# Exploring a nanobody's interface with FliW

The target is flagellar assembly factor FliW: MKYNTRLGEIEINENEIITFEKGIPGFEHLRKFSVISLKDTLPILWLVSLEDENVSLPIIDPWIVDKNYEIEISNEDIKELEIEDKEKVAVWAILTIPSGHPEETTVNLRAPIVINMEKGKGKQIILDTEKYKIKHKLSEFSFQE

The starting nanobody, numbered sequentially along its chain, is: QWQLVESGGGLVQAGGSLRLSCTASGFTSNIVIAGWYRQTAGNEREWVAFIIGSNLIDYADSVEGRFTISRDNAKNTVYLQMNSLKPEDTAVYYCAAWVYNLTTKRLRLYWGQGTPVTVSS

Modelled complex:
């Protein structure tokens, strides 16, 4: 199946569709997404709406940003996402790349996207911790050892 | 040390063209997000253009239609093609980029040293 996006036209198989039952905060009306890899933007991936061609969210492996990143998924979220095997769960952090100020790119480490790759279910989960922020400047991690 | 290296600046007459290059060197890496900036003496650095990957591009209003940003993945280089140059385009041009080191798996922001561009009347 082919879809138009800000990244161009893409082809998505049915097993690559991820359902966000309650959408994503700010996009609650959008339920169907896919994760797209483009060679030219690695390690940035794209969480692409299959329902609105103007919605493509840049995402990154949070452990690339902070090697010490820790995530605890609540029992309620485990049940909602139908997680049975942690090895089949993907975790992504959303980037915000400001127009005119790409050097001020931020990463959301407080509310990661969690995907059950086996069931094709996703949710943005807000971590119950004060360790992480919604807006970390990506540059703050450039000086870590 | 690892850095971004700009080249292609110089003196040109109004209406002329220059192509600036910004190359990531020193280790196996990918430029992920890159931008061009310019600065005149006594003023803050002004954003000019950025590119994510090969096709996600934006420009400052003052240069749109005259400047084109592009990249060559094989050379790990970002370009700024500057056409229809005006005296007000005179500045030191800097590139900045988020560069992913494929060996260390680290993403870091680097700035170039700058390349001067002078546009004469």
């Amino acid at each position: 199946m082919k879809y138009n996006t800000r990244l161009g036209e893409i082809e998505i198989n049915e097993n690559e569709i991820i359902t966000f039952e309650k959408g994503i905060p700010g996009f609650e009306h959008l339920r169907k997404f896919s994760v797209i890899s483009l060679k030219d933007t690695l390690p940035i991936l794209w969480l692409v709406s299959l329902e609105d061609e103007n919605v493509s969210l840049p995402i990154i492996d949070p452990w690339i940003v902070d090697k010490n990143y820790e995530i605890e998924i609540s029992n309620e979220d485990i049940k909602e996402l139908e997680i049975e095997d942690k090895e089949k769960v993907a975790v992504w952090a959303i980037l915000t790349i400001p127009s005119g100020h790409p050097e001020e790119t931020t990463v959301n480490l407080r509310a990661p996207i969690v995907i059950n790759m086996e069931k094709g279910k996703g949710k943005q989960i807000i971590l119950d911790t004060e360790k992480y922020k919604i807006k970390h400047k990506l540059s703050e991690f450039s000086f870590q050892e | 040390q690892w850095q971004l290296v700009e080249s292609g600046g110089g003196l040109v007459q109004a209406g002329g063209s220059l192509r600036l290059s910004c190359t990531a060197s020193g280790f196996t890496s990918n430029i992920v997000i890159a931008g061009w900036y310019r600065q005149t003496a006594g003023n803050e650095r002004e954003w000019v253009a950025f590119i994510i990957g090969s096709n996600l591009i934006d420009y400052a209003d003052s240069v749109e239609g005259r400047f084109t940003i592009s990249r060559d993945n094989a050379k790990n280089t970002v370009y700024l093609q500057m056409n229809s140059l005006k005296p007000e385009d005179t500045a030191v041009y800097y590139c900045a980029a988020w560069v992913y080191n494929l060996t260390t798996k680290r993403l870091r922001l680097y700035w170039g040293q700058g390349t001067p561009v002078t546009v004469s009347s």

All structures and outcomes here are computed predictions, and none has been measured in an experiment.

## L56F

Q: What does L56F, in CDR2, do to the starting design?

A: It is predicted to be neutral. Phenylalanine keeps leucine's contacts with the target's L7 and W46 and adds R6, to no evident benefit. The starting design remains the parent sequence, the best so far.

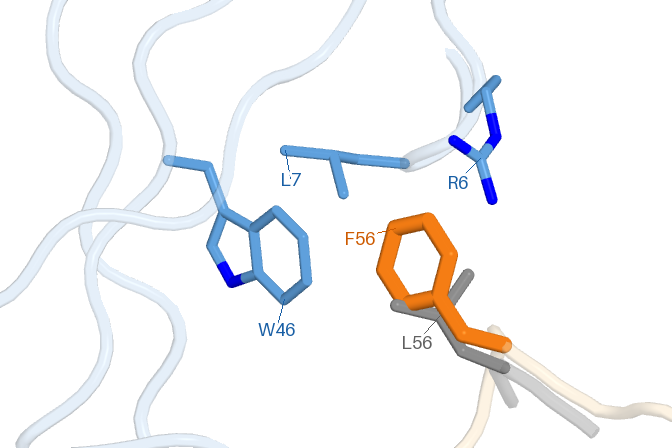
L56F beside target R6, L7 and W46, with the old side chain gray, the new one orange and target residues blue. In every panel, a dashed line is a polar contact in that particular model; the description keeps to bonds found in a majority of the models.

## V32F, G53H and Y100L

Q: What happens with one swap in each CDR: V32F, G53H and Y100L?

A: The candidate ranks worse and is dropped. Binder position 32 loses the target's T41, position 100 loses I64, and the new histidine settles against T41. Hydrogen bonds from binder S54 and R108 also disappear, so the cost could have several sources.

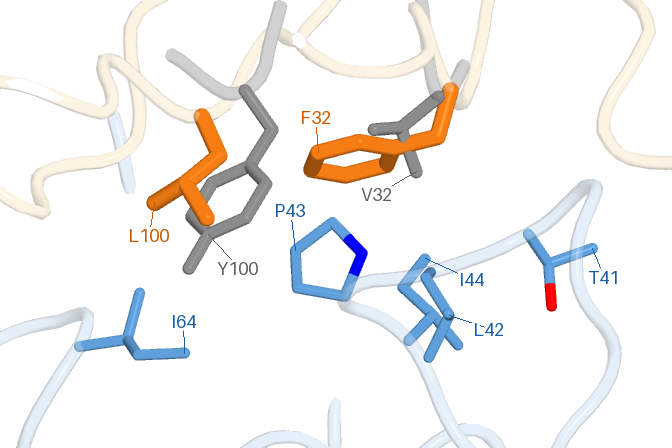
V32F and Y100L with target T41, P43, I44 and I64.

## L107H

Q: How does L107H fare in CDR3?

A: It is expected to hurt, so leucine stays. Where leucine only grazes FliW, histidine meets target F141 and forms a backbone hydrogen bond with F143. However, binder W98 loses its hydrogen bond to target P102 and its contact with S139, which may outweigh those gains.

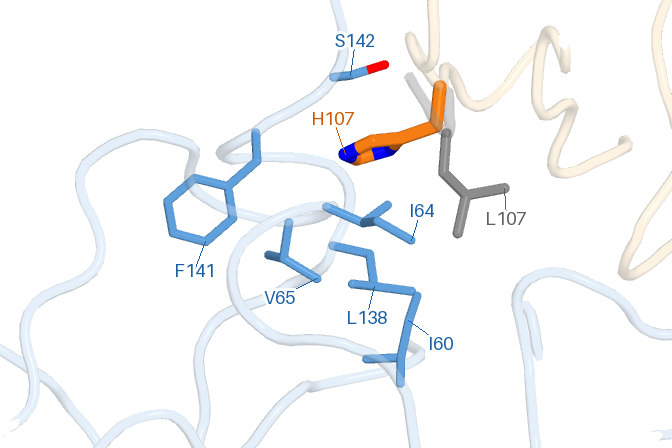
L107H among target I60, L138, F141 and S142.

## G53K

Q: What if G53K gives this CDR2 position a long side chain?

A: Computed binding goes down, and glycine is retained. Lysine reaches the target's L38, T41 and L7 backbone, but binder S54 loses its hydrogen bond to target D40, as in the G53H candidate. Bulk in place of a barely engaged glycine may disturb the neighboring loop.

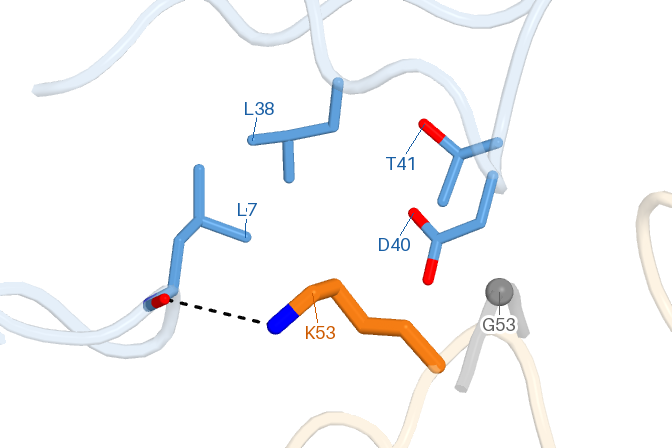
G53K with target L7, L38, D40 and T41.

## N30I, F50W and K105Y

Q: What comes of combining N30I in CDR1, F50W in CDR2 and K105Y in CDR3?

A: The ranking hardly moves, so the parent sequence stands. Isoleucine makes fuller contact than asparagine, at target D40 and L42. The larger rings find no new partners: tryptophan still rests on target P102, and tyrosine, like lysine, only brushes I64.

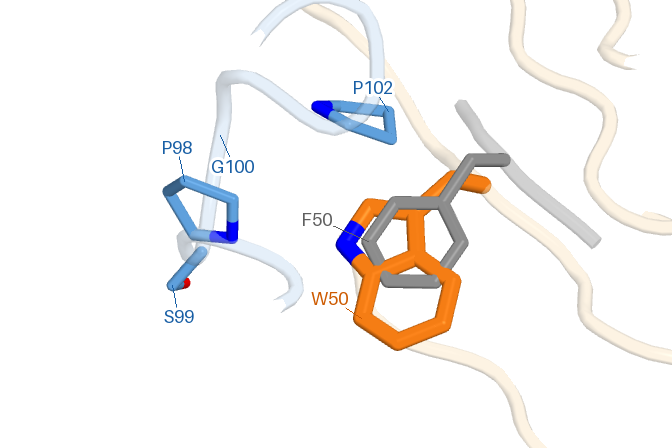
F50W beside target P98, S99, G100 and P102.

## N55R, Y100F and L107I

Q: How does N55R in CDR2 do alongside Y100F and L107I in CDR3?

A: The trio is predicted to be beneficial and enters the parent sequence. Asparagine has no lasting partner, whereas arginine lies against target L7 and hydrogen-bonds to its backbone. Isoleucine firms up a marginal contact with target L138. Phenylalanine keeps target P43 and I64, suggesting that tyrosine's hydroxyl is dispensable. No single swap can take the credit.

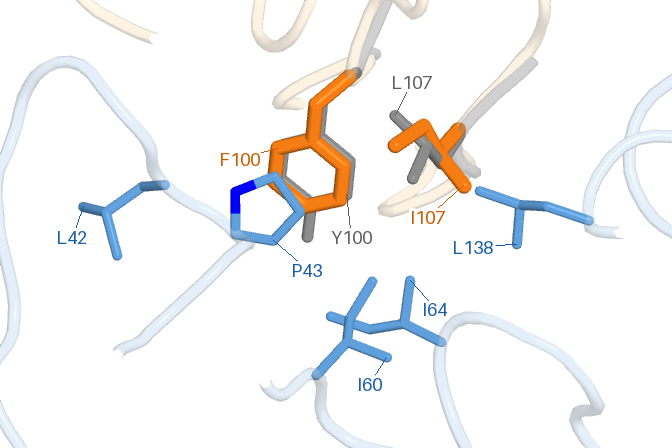
Y100F and L107I with target P43, I64 and L138.

## N30S, D58E and L109F

Q: What is the effect of N30S, D58E and L109F, spread over the three CDRs?

A: They are expected to help slightly, and all are carried forward. The longer glutamate preserves the hydrogen bond to target S99 while fitting more closely against it. Phenylalanine takes over leucine's contact with target E103, and position 30 stays peripheral. Other contacts shift both ways, leaving the source of the gain uncertain.

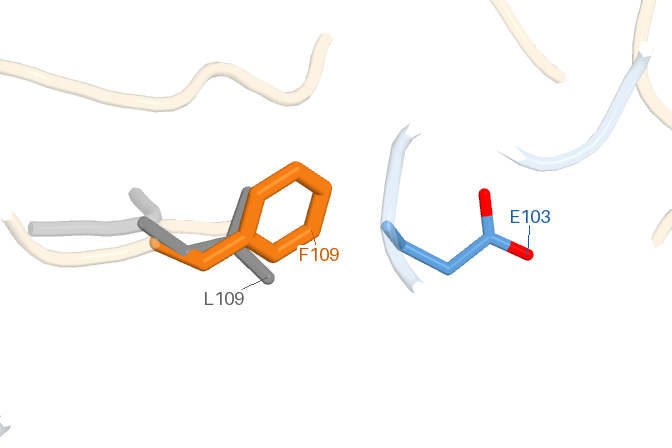
L109F next to target E103.

## K105Y, R106F and R108K

Q: What follows from K105Y, R106F and R108K in CDR3?

A: Computed binding is about the same, and none is kept. Phenylalanine removes a positive charge near the target's K67 but gives up arginine's hydrogen bonds to F141 and Q144. Lysine at 108 lacks arginine's salt bridge to target E145, and position 105 remains marginal. Reduced repulsion may offset the lost bonds.

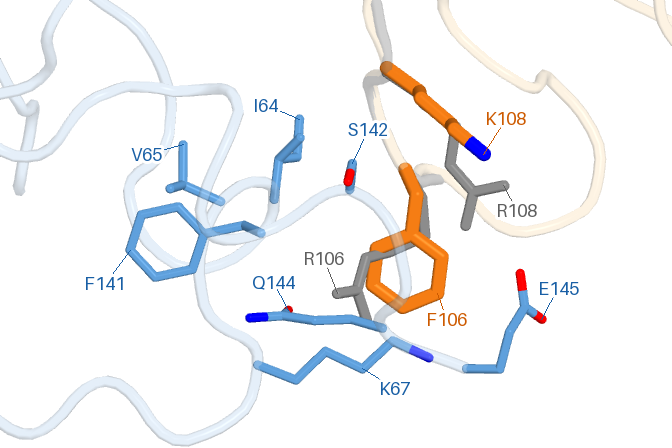
R106F and R108K with target K67, S142, Q144 and E145.

## F50L, W98L and R106Y

Q: Where does a candidate with F50L in CDR2 and W98L and R106Y in CDR3 land?

A: It ranks far worse and is discarded. Binder W98 hydrogen-bonds to the target's P102 backbone and touches E103, T105, L138 and S139, while leucine retains only L138. Position 50 keeps target P102, and tyrosine at 106 trades hydrogen bonds for contact with I64 and K67. Losing tryptophan is a likely cause, though it is not isolated here.

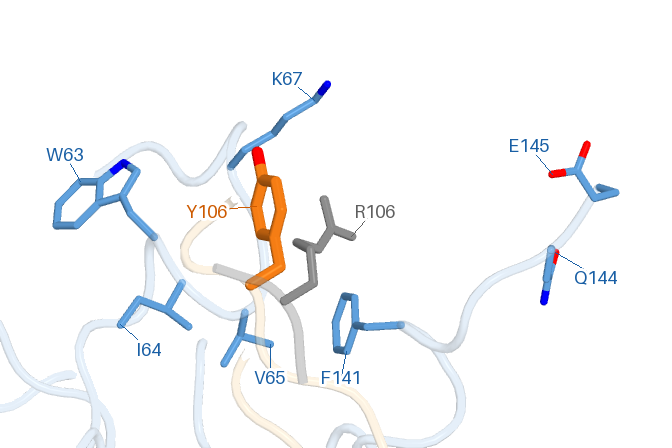
R106Y near target I64, K67, F141 and Q144.

## W98I

Q: What does W98I do alone in CDR3?

A: It is predicted to destabilize the complex greatly, so tryptophan stays. Isoleucine still reaches target T105 and L138, but loses E103 and S139 and has no side-chain NH to offer the P102 backbone. Hydrophobicity alone seems unable to replace the broad, hydrogen-bonding indole ring.

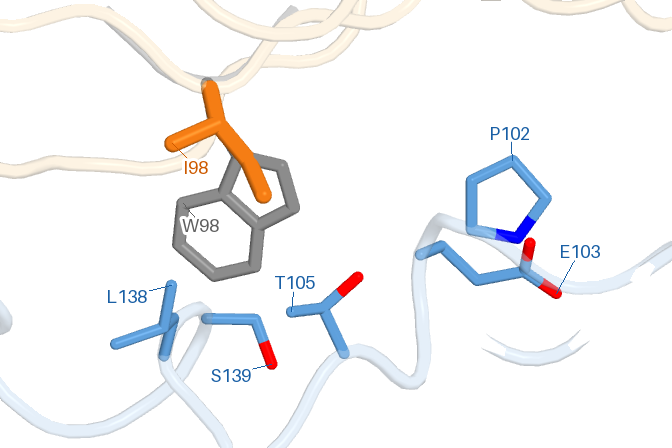
W98I among target P102, E103, T105, L138 and S139.

## R55D, K105G and R106S

Q: What if R55D in CDR2 reverses a charge while K105G and R106S in CDR3 remove two more?

A: The predicted result is neutral, leaving the parent sequence unchanged. In the parent, binder R55 meets target L7 and L38 and forms a salt bridge with D40; aspartate loses all of this. Glycine at 105 stays marginal. Serine at 106 sheds arginine's hydrogen bonds but also its charge near target K67, which might compensate.

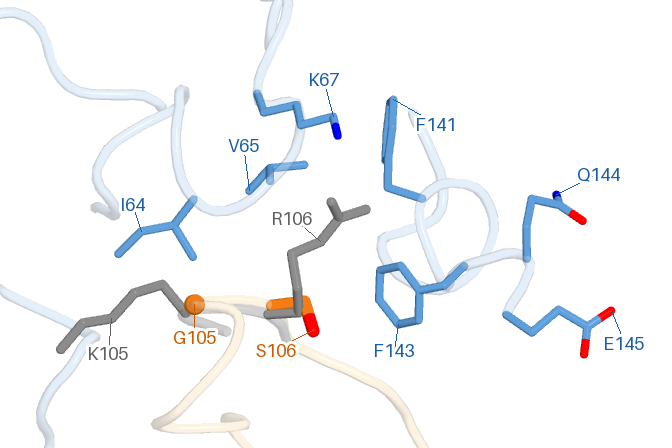
R106S and K105G with target I64, K67, F143 and Q144.

## S54D, L56F and K105R

Q: How do S54D and L56F in CDR2 combine with K105R in CDR3?

A: The candidate ranks about level and is not adopted. Aspartate adds contact with target D40, phenylalanine adds T41, and arginine forms a salt bridge with D61. Binder I107 loses target L138, however, and placing an acid beside D40 may carry its own cost.

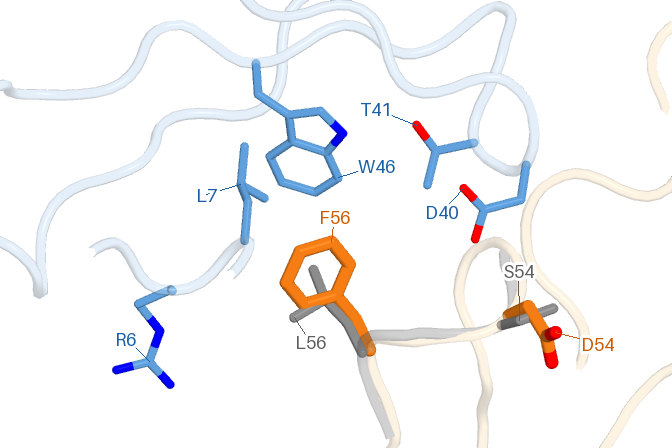
L56F and S54D with target L7, D40, T41 and W46.

## G53S, W98M and R108N

Q: What results from G53S in CDR2 with W98M and R108N in CDR3?

A: The set is predicted to be strongly deleterious and is rejected. Methionine holds only target T105 and L138, echoing W98I. Serine scarcely engages FliW, while salt bridges from binder positions 55 and 108 to target D40 and E145 vanish. The missing indole plausibly explains much of the drop.

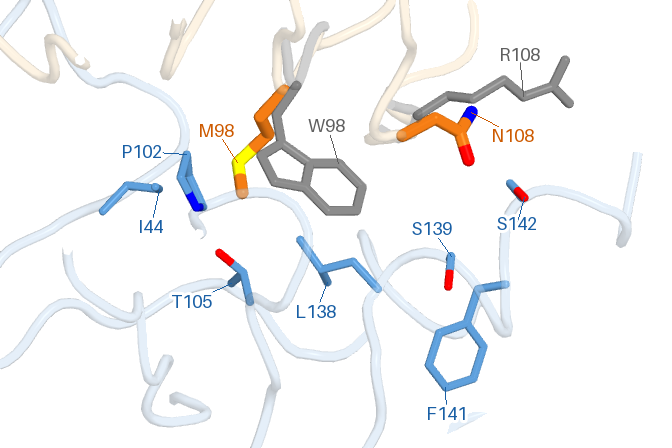
W98M and R108N with target P102, T105, L138 and S142.

## K105R

Q: How does the CDR3 swap K105R fare by itself?

A: Computed binding goes up slightly, and the swap joins the parent sequence. Lysine skims target I64, while arginine skims both I64 and D61, without the salt bridge seen earlier. Attraction to that acid is possible, but these faint contacts do not clearly explain the gain.

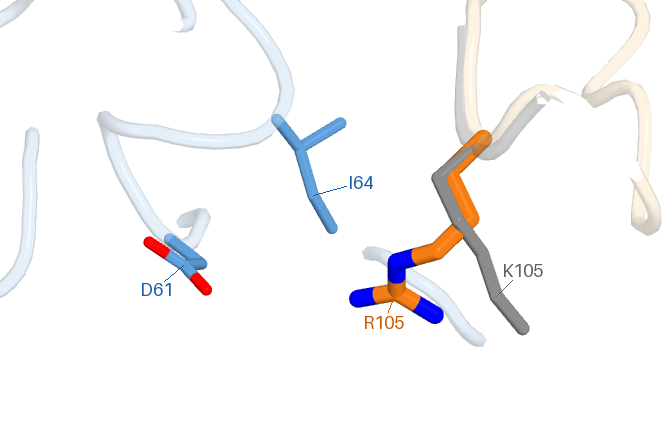
K105R near target D61 and I64.

## F50Q, G53F and R106Q

Q: What about F50Q and G53F in CDR2, plus R106Q in CDR3?

A: They are expected to hurt slightly and are left out. Glutamine at 50 exchanges contacts with target I97 and S99 for a hydrogen bond to the G100 backbone. Phenylalanine at 53 reaches target L7, L38 and T41, but binder S54 and R55 lose their bonds to D40, again suggesting a disturbed loop. Position 106 makes little contact in either model.

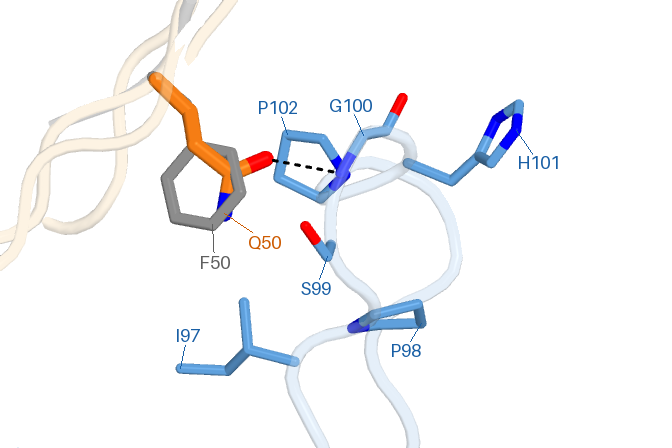
F50Q beside target I97, S99, G100 and P102.

## R55D, E58D and V99I

Q: What happens when R55D and E58D in CDR2 accompany V99I in CDR3?

A: Computed binding falls sharply, and the parent sequence is retained. Aspartate at 55 loses target L38 and the D40 salt bridge. The shorter acid at 58 keeps only its hydrogen bond to target S99, and position 99 has no stable contact either way. Since R55D also appears in a neutral candidate, it cannot be assumed to explain the whole loss.

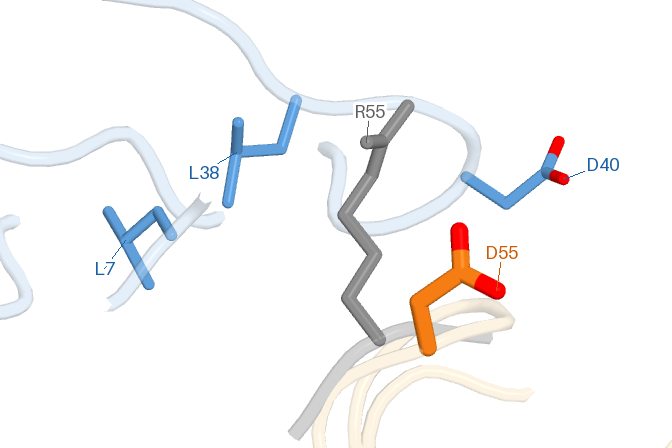
R55D with target L7, L38 and D40.

## The resulting design

The best design carries N30S, N55R, D58E, Y100F, K105R, L107I and L109F. It ranks far better than the start, and its interface is predicted with confidence.

Its sequence is: QWQLVESGGGLVQAGGSLRLSCTASGFTSSIVIAGWYRQTAGNEREWVAFIIGSRLIEYADSVEGRFTISRDNAKNTVYLQMNSLKPEDTAVYYCAAWVFNLTTRRIRFYWGQGTPVTVSS

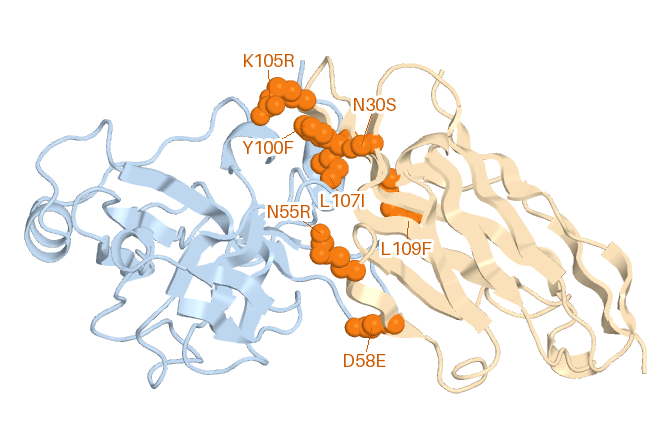
The final complex, with FliW pale blue, the nanobody pale orange and side chains that differ from the start as orange spheres.

## What FliW wants from a binder

The predictions most clearly favor tryptophan at binder position 98, spanning target E103, T105, L138 and S139 while bonding to the P102 backbone. They also favor a hydrophobic surface around it: binder V32, I33 and F100 cover target P43, I44 and I64, binder I52 and L56 meet target W46, and binder F50 and I107 rest on target P102 and L138, respectively.

The favored polar residues are arginine at 55 near target D40 and glutamate at 58 near S99, though both gain only in combinations, as does phenylalanine at 109. Arginine at 105 offers a small predicted benefit by itself.

The models argue against aliphatic replacements for binder W98, histidine at 107 and added side chains at glycine 53. Extra contacts appear to be worth little when they come at the expense of existing bonds to the target's P102 or D40.